Scientist: A loop serine, just ahead of a helical stretch rich in leucine and methionine, marks this site on an HPr domain-containing protein from Paenibacillus.

The target sequence is: MRVHDITLTRDFSSDDLKSISIKAGRYLSEIILLKPDAVIDAKSLLGMMLYPLKKGFVITIRTKGKDEEEALDFMCEIMDSRQSGDVVLKAGGMV

The starting 88-residue minibinder is: SMAAAKKLVPQVMEDMIEHPHEVASLLHRDFTNLLKRVPGDKELAGNIRKGLKILDKVLGSSDPNEIRKLAAEMQPVFMKVVEALRAQ

Computed backbone of the complex, before any changes:
Amino acid sequence: MRVHDITLTRDFSSDDLKSISIKAGRYLSEIILLKPDAVIDAKSLLGMMLYPLKKGFVITIRTKGKDEEEALDFMCEIMDSRQSGDVVLKAGGMV
Amino acid sequence: SMAAAKKLVPQVMEDMIEHPHEVASLLHRDFTNLLKRVPGDKELAGNIRKGLKILDKVLGSSDPNEIRKLAAEMQPVFMKVVEALRAQ
Repeated sequence: MRVHDITLTRDFSSDDLKSISIKAGRYLSEIILLKPDAVIDAKSLLGMMLYPLKKGFVITIRTKGKDEEEALDFMCEIMDSRQSGDVVLKAGGMV
Repeated sequence: SMAAAKKLVPQVMEDMIEHPHEVASLLHRDFTNLLKRVPGDKELAGNIRKGLKILDKVLGSSDPNEIRKLAAEMQPVFMKVVEALRAQ
């Protein structure tokens, strides 16, 4: 199981939430977003809509499964994190 | 918050108009899974089933005008489901 905190640098639109849920669905691992008032399945468009993601929020990303490292790296990249593991696409070039 | 969710519902309907199969498939999956978790709430389950019927029609249509009409029908149903989930 991997756990990583990120601070959001922008608000997320419906296009962003749709893209996140589609792309998150490509991973075998469970992908959970934790905030003080909610537990959100990143693969669910409805779940992503119920609990908006706003600039300045600190979100915990939890991944658990066979591809949990790859899933975490992807989530950090798509959510624009500049913490540990950011810029993975620049360093490694994942497909 | 409910205010942010209310703003997002119309935006998702516009996304469904532009990408009907993709968005309707995502929502259909979500509503199907949700129905498994709320069988004791007859009003919520009824709205979820109504949403599923509308989404089935979207998935079976290639007519942009029909899809716009279906999105307009879906919006209040989707809002009722969102409101009920926020209240739990």

How do they meet?

Colleague: All structures and binding effects here are computed, not measured. Binder helix 2 places D30 against that serine, target S44, with R29 beside target K43, and E22 and L26 on target I22. The binder's L8 and V12 in helix 1, and F78 and L85 in helix 4, cover the target's hydrophobic L45, L46, M49 and L50.

Scientist: Were the binder to carry D30E, how would it fare against the starting design?

Colleague: Likely worse. D30 hydrogen-bonds to target S44 and the backbone of L45 and L46, a natural role for a carboxylate at the start of a helix. Glutamate keeps the charge but may reach too far. The mutant has no reliable modelled pose, so that is an inference.

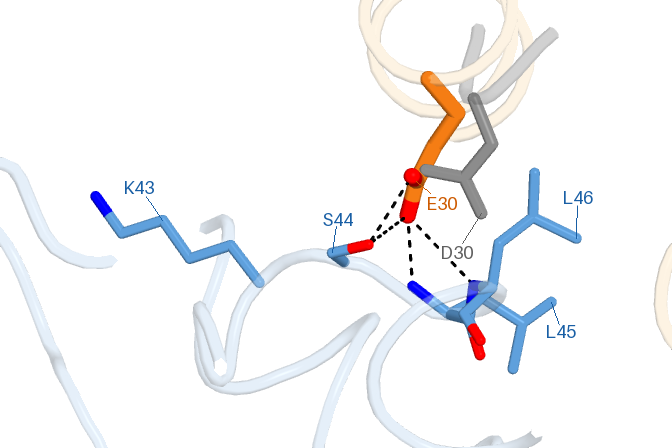
D30E beside target S44, L45 and L46, with the old side chain gray, the new one orange and target residues blue. Throughout, dashed lines are the polar contacts of just the one model drawn; the text counts only contacts that most of the models share.

Scientist: Is it true that L85W would leave binding unaffected?

Colleague: Yes, predicted binding is essentially unaffected. Tryptophan in helix 4 rests on target L46 and L50, just as leucine does, while binder L8 loses target S14 and binder F78 loses target M49. The ring seems to fit without adding anything, so leucine stays.

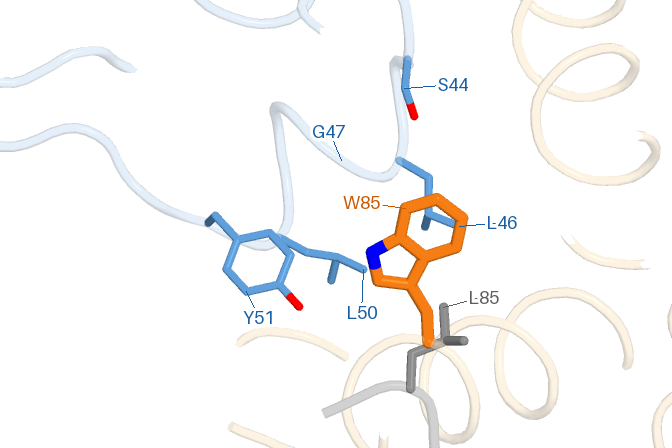
L85W with target L46, L50 and Y51.

Scientist: After D15S, how well does the binder bind?

Colleague: Far better than before, by prediction, and this mutant becomes the current lead. The helix 1 aspartate only grazes target K18, whereas serine hydrogen-bonds to target S14 and the target's own D15. Binder A5 also gains target L50 and P52, and binder L8 gains P52. A neutral polar group probably suits a spot so near a target carboxylate.

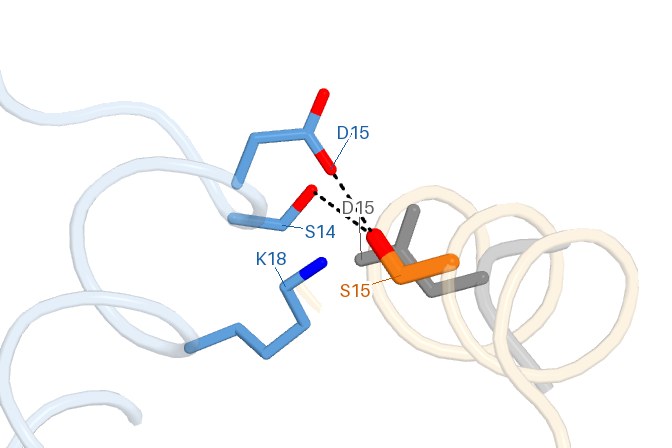
Binder mutation D15S with target S14, D15 and K18.

Scientist: Suppose I claim that L26F binds better than the current lead. Do you agree?

Colleague: I disagree; it is predicted to bind far worse. In the lead, L26 of helix 2 nestles against target S21, I22 and L45. A rigid ring may be too large for that space, though the mutant cannot be placed with enough confidence to tell.

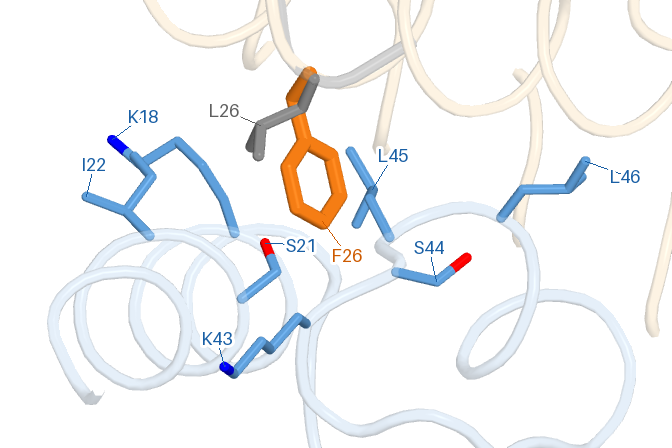
L26F laid onto the earlier pose, near target S21, I22 and L45.

Scientist: Would V12Y make the binder better?

Colleague: Probably not; it looks far worse. V12 in helix 1 touches target M49, while tyrosine lies against target K18 and L45 instead. Binder A5 loses target L50 and P52, and binder S15 loses its bond to target D15. The bulk appears to unseat the helix.

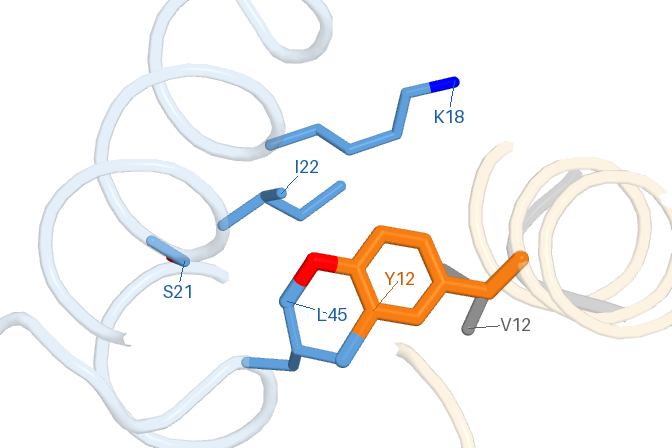
V12Y near target K18 and L45, with the old binder laid onto the new pose.

Scientist: How would a binder carrying D30V fare against the current lead?

Colleague: Likely far worse. Valine's side chain cannot reproduce the aspartate's hydrogen bonds to target S44 and the backbone of L45 and L46. No trustworthy pose emerges, but leaving those polar groups without a partner is a plausible cost.

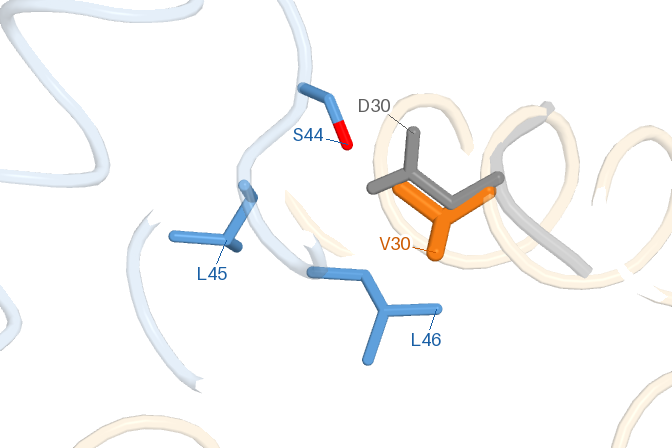
D30V laid onto the earlier pose, beside target S44, L45 and L46.

Scientist: Would binding be unaffected by A5I?

Colleague: Yes, essentially, in the prediction. Isoleucine in helix 1 meets the same target residues as alanine, L50 and P52, while binder L8 loses P52 and binder L26 loses target S21. The larger side chain may simply trade one contact for another. The lead keeps alanine.

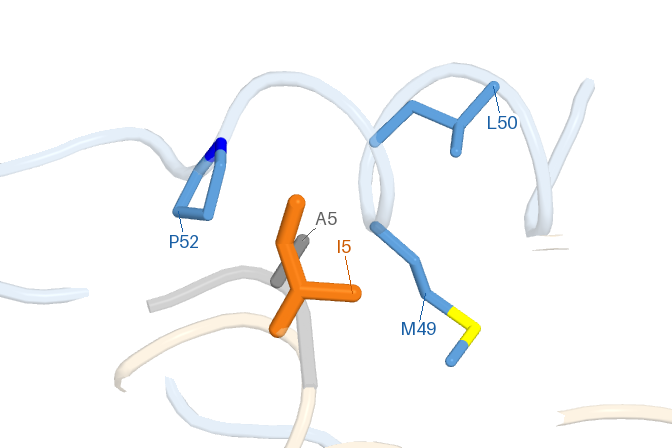
A5I with target M49, L50 and P52.

Scientist: How well does it bind after Q11A?

Colleague: Much less well, according to the prediction. Q11 in helix 1 hydrogen-bonds through its backbone to target S14, while alanine only brushes target D15 and K18. Binder E22 gains a salt bridge to target R26, but A5 and L8 lose their hold on the target's L50 and P52 patch. Alanine has the same backbone, so glutamine's contribution may be indirect, through how the helix sits.

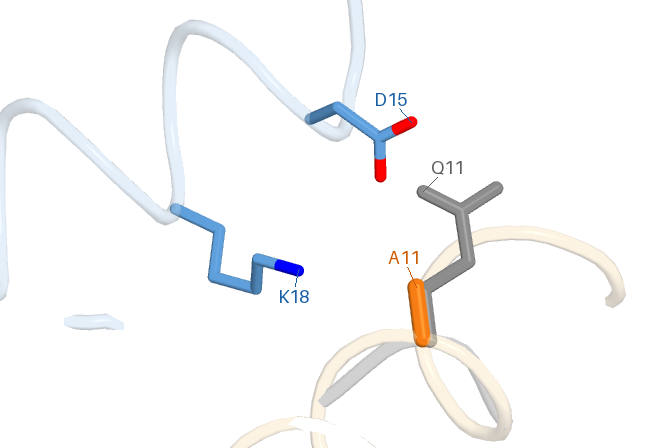
Q11A near target D15 and K18, with the old binder laid onto the new pose.

Scientist: My claim is that R29Q beats the current lead. Agree or disagree?

Colleague: Disagree; its expected binding is far worse. R29 in helix 2 donates a hydrogen bond to the backbone of target K43, and glutamine finds no lasting contact. Binder A5 and L8 again come away from the target's L50 and P52 patch. Arginine's reach may help hold the whole binder in register.

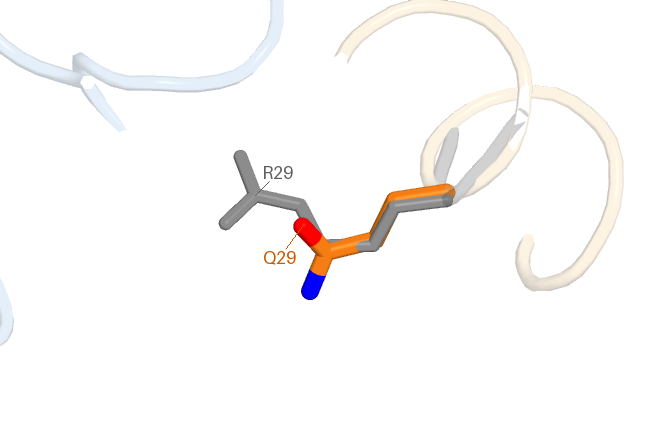
R29Q with the old binder laid onto the new pose and no target residue close enough to draw.

Scientist: Would R86E improve the binder?

Colleague: Probably not; it looks worse. R86 in helix 4 hydrogen-bonds to the backbone of target L50 and lies along L50 and Y51. Glutamate, which cannot donate to a backbone carbonyl, makes no stable contact. Binder M2 picks up target L50, but A5 and L8 lose target P52, and S15 loses its bond to target D15.

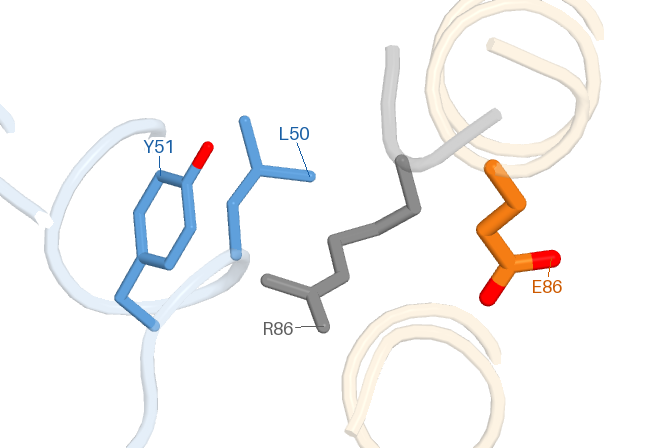
R86E with target L50 and Y51.

Scientist: Were the binder to carry D30S, how would it compare?

Colleague: Likely far worse than the current lead, with no dependable pose. Serine can hydrogen-bond, but it is shorter than aspartate and uncharged, so it probably cannot span target S44 and the backbone of L45 and L46. Together with glutamate and valine, it suggests that both charge and length matter here.

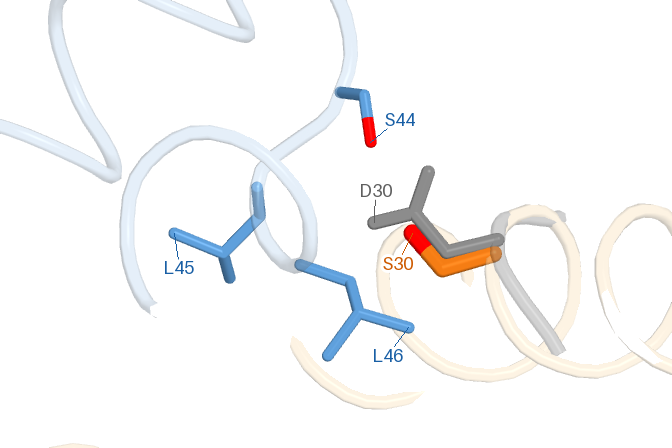
D30S with target S44, L45 and L46.

Scientist: Is it true that R86H would make no difference to binding?

Colleague: No, binding is expected to drop. Histidine keeps the backbone hydrogen bond and the packing at target L50 but does not reach Y51. Binder A5 also loses target P52, and binder L26 loses target S21. The hydrogen bond alone apparently does not replace arginine.

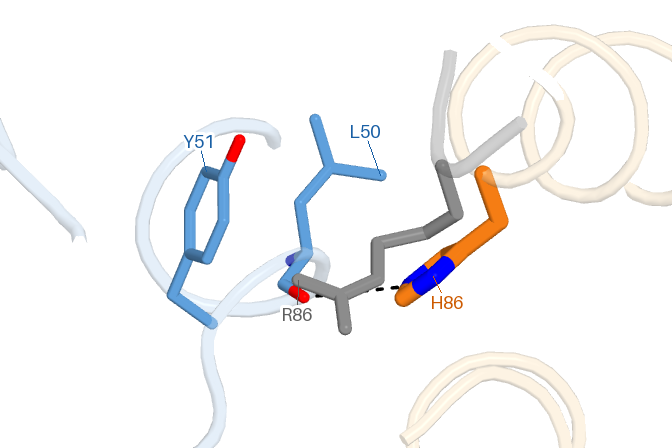
R86H with target L50 and Y51.

Scientist: After A4I, how good is the binding?

Colleague: Far weaker than before, as modelled. A4 in helix 1 only skims target P52 and K54. Isoleucine settles on P52, and the pose shifts. Binder L8 and S15 now engage target K18, and E22 pairs with target R26, but A5 and L8 give up the target's L50 and P52 patch. The added bulk seems to displace its neighbours.

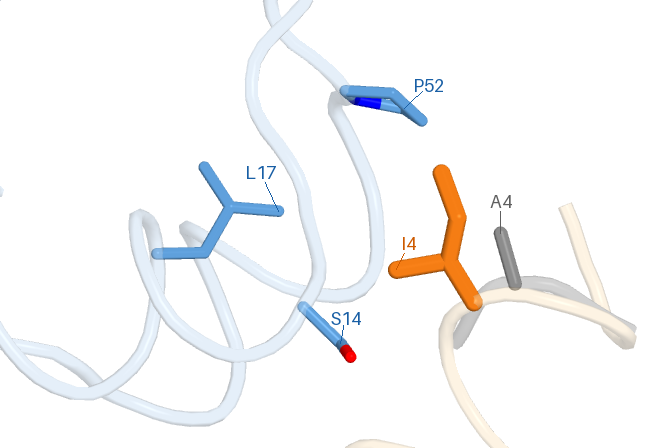
A4I near target S14, L17 and P52, with the old binder laid onto the new pose.

Scientist: Say I claim R86M is a better binder than the current lead. Do you agree?

Colleague: I disagree; the prediction is far worse. Methionine still touches target L50 but has neither the backbone hydrogen bond nor the Y51 contact. Binder A5, V23 and L26 lose target P52, K18 and S21, respectively. A long nonpolar chain seems a poor substitute for arginine, though the contacts don't explain why it fares worse than glutamate.

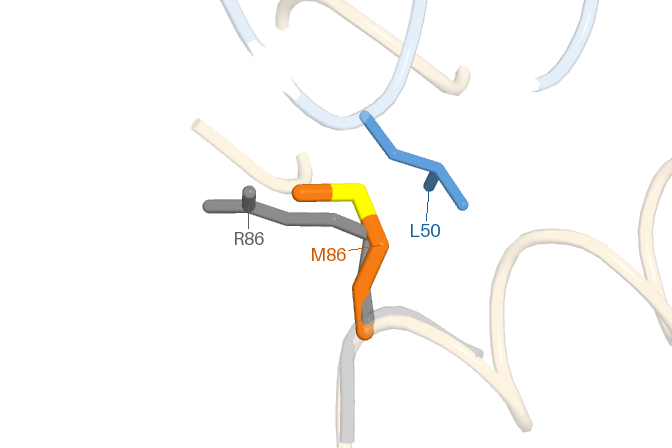
R86M near target L50, with the old binder laid onto the new pose.

Scientist: Would S15N make the binder better?

Colleague: Probably, yes, and it becomes the current lead. Asparagine keeps the hydrogen bond from helix 1 to target S14, although the bond to target D15 goes and binder A5 loses target P52. Like serine, it is neutral and polar. The contacts don't account for its advantage.

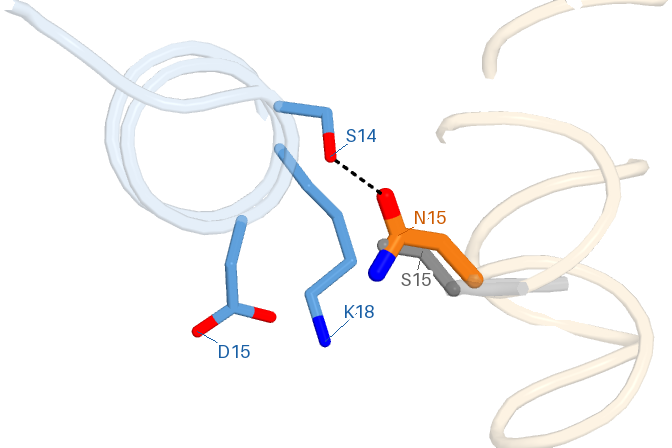
S15N with target S14, D15 and K18.

Scientist: If that lead carried V12A, how would it fare?

Colleague: Likely worse. Alanine still touches target M49, and its backbone hydrogen-bonds to target S14. Binder Q11 gains a bond to that serine's backbone and A5 regains target P52, while L85 loses target L46. Those gains make the result hard to read, but alanine may fill the space beside M49 less fully than valine.

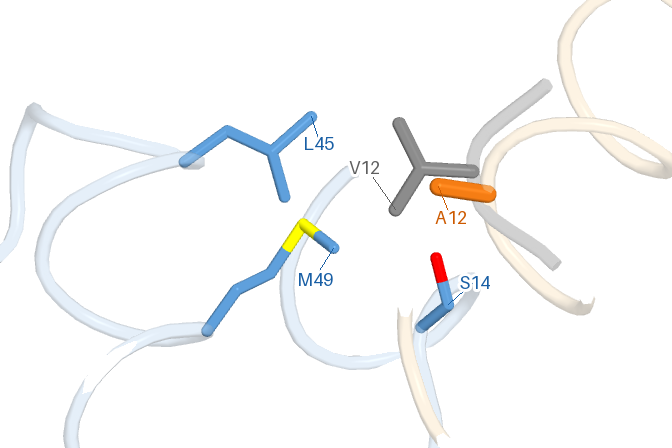
V12A with target S14, L45 and M49.

Scientist: Is it true that F78L would leave binding as it is?

Colleague: No, predicted binding rises, and this mutant, which retains N15, becomes the current lead. Phenylalanine in helix 4 contacts target L46 and M49. Leucine keeps only M49, and binder L85 also loses L46. The contacts alone don't explain the gain; perhaps a smaller, more adaptable side chain fits the methionine with less strain.

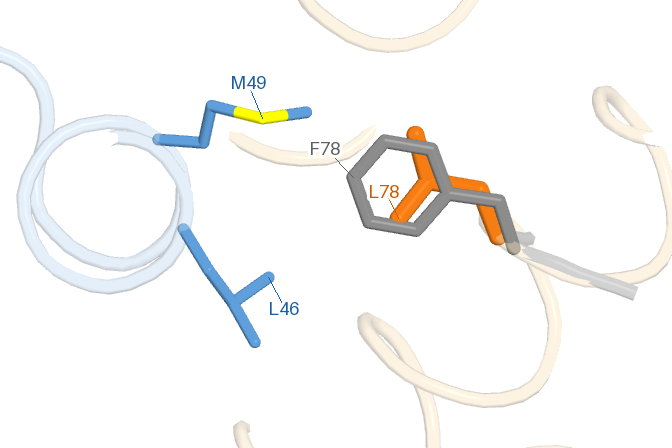
F78L with target L46 and M49.

Scientist: After E22Y, how well does it bind?

Colleague: It is expected to bind far less well. E22 in helix 2 forms a salt bridge with target K18 and leans on I22. Tyrosine lies against target I22 and G25 and hydrogen-bonds to the backbone of I22 and R26. Those new contacts apparently cannot repay the lost charge pair.

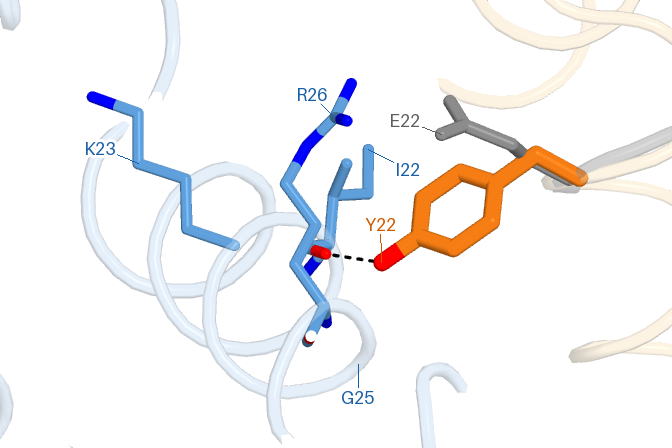
E22Y near target I22, G25 and R26, with the old binder laid onto the new pose.

Scientist: Here is a claim: V12H binds better than the current lead. Agree or disagree?

Colleague: Disagree; computed binding is far worse. Histidine keeps target M49 and adds S14 and L45, and binder L85 regains target L46. Despite the wider contact, burying a polar ring against hydrophobic side chains is probably costly. With tyrosine and alanine also falling short, valine seems to offer a suitable size and character.

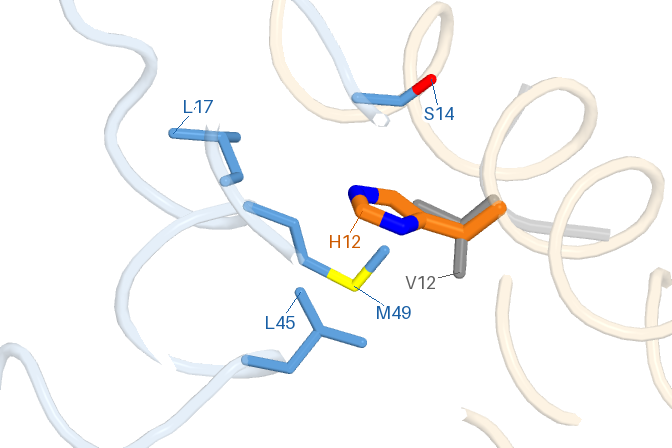
V12H with target S14, L17, L45 and M49.

Scientist: Which design comes out best overall?

Colleague: The starting design with D15N/F78L, which is predicted to bind far better than the start and has a confidently modelled interface.

Its sequence is: SMAAAKKLVPQVMENMIEHPHEVASLLHRDFTNLLKRVPGDKELAGNIRKGLKILDKVLGSSDPNEIRKLAAEMQPVLMKVVEALRAQ

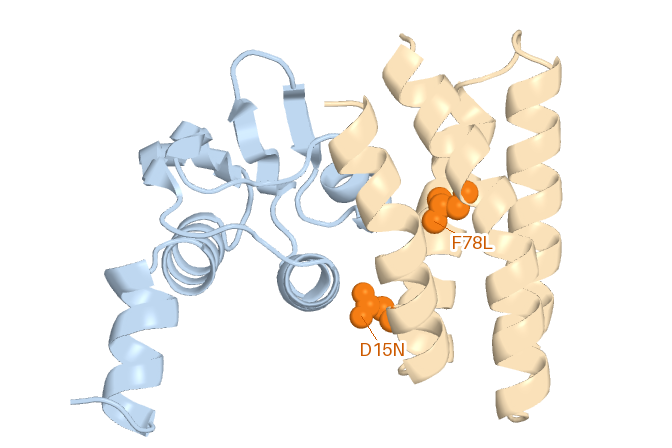
The whole final complex, with the target pale blue, the binder pale orange and the D15N/F78L side chains as orange spheres.

Scientist: What does this target want from a binder?

Colleague: The predictions favor precise polar contacts around a closely fitted hydrophobic patch. On binder helix 2, that means aspartate at 30 for target S44 and the L45 and L46 backbone, arginine at 29 for the target K43 backbone, glutamate at 22 for target K18, and leucine at 26 against target S21, I22 and L45.

On helix 1, they favor a neutral polar residue at 15, preferably asparagine, facing target S14, along with glutamine at 11, alanine at 4 and valine at 12, which joins L8 on target M49. On helix 4, they favor leucine at 78 for that same methionine and arginine at 86 for target L50 and Y51.

Binder positions 5 and 85 accept the larger hydrophobic residues tried, with no predicted gain. The changes to avoid are bulk at 4, rings at 12, 22 or 26, trimming 11 or 12 to alanine, aspartate at 15, and replacing D30, R29 or R86, even when the substitute keeps part of their chemistry.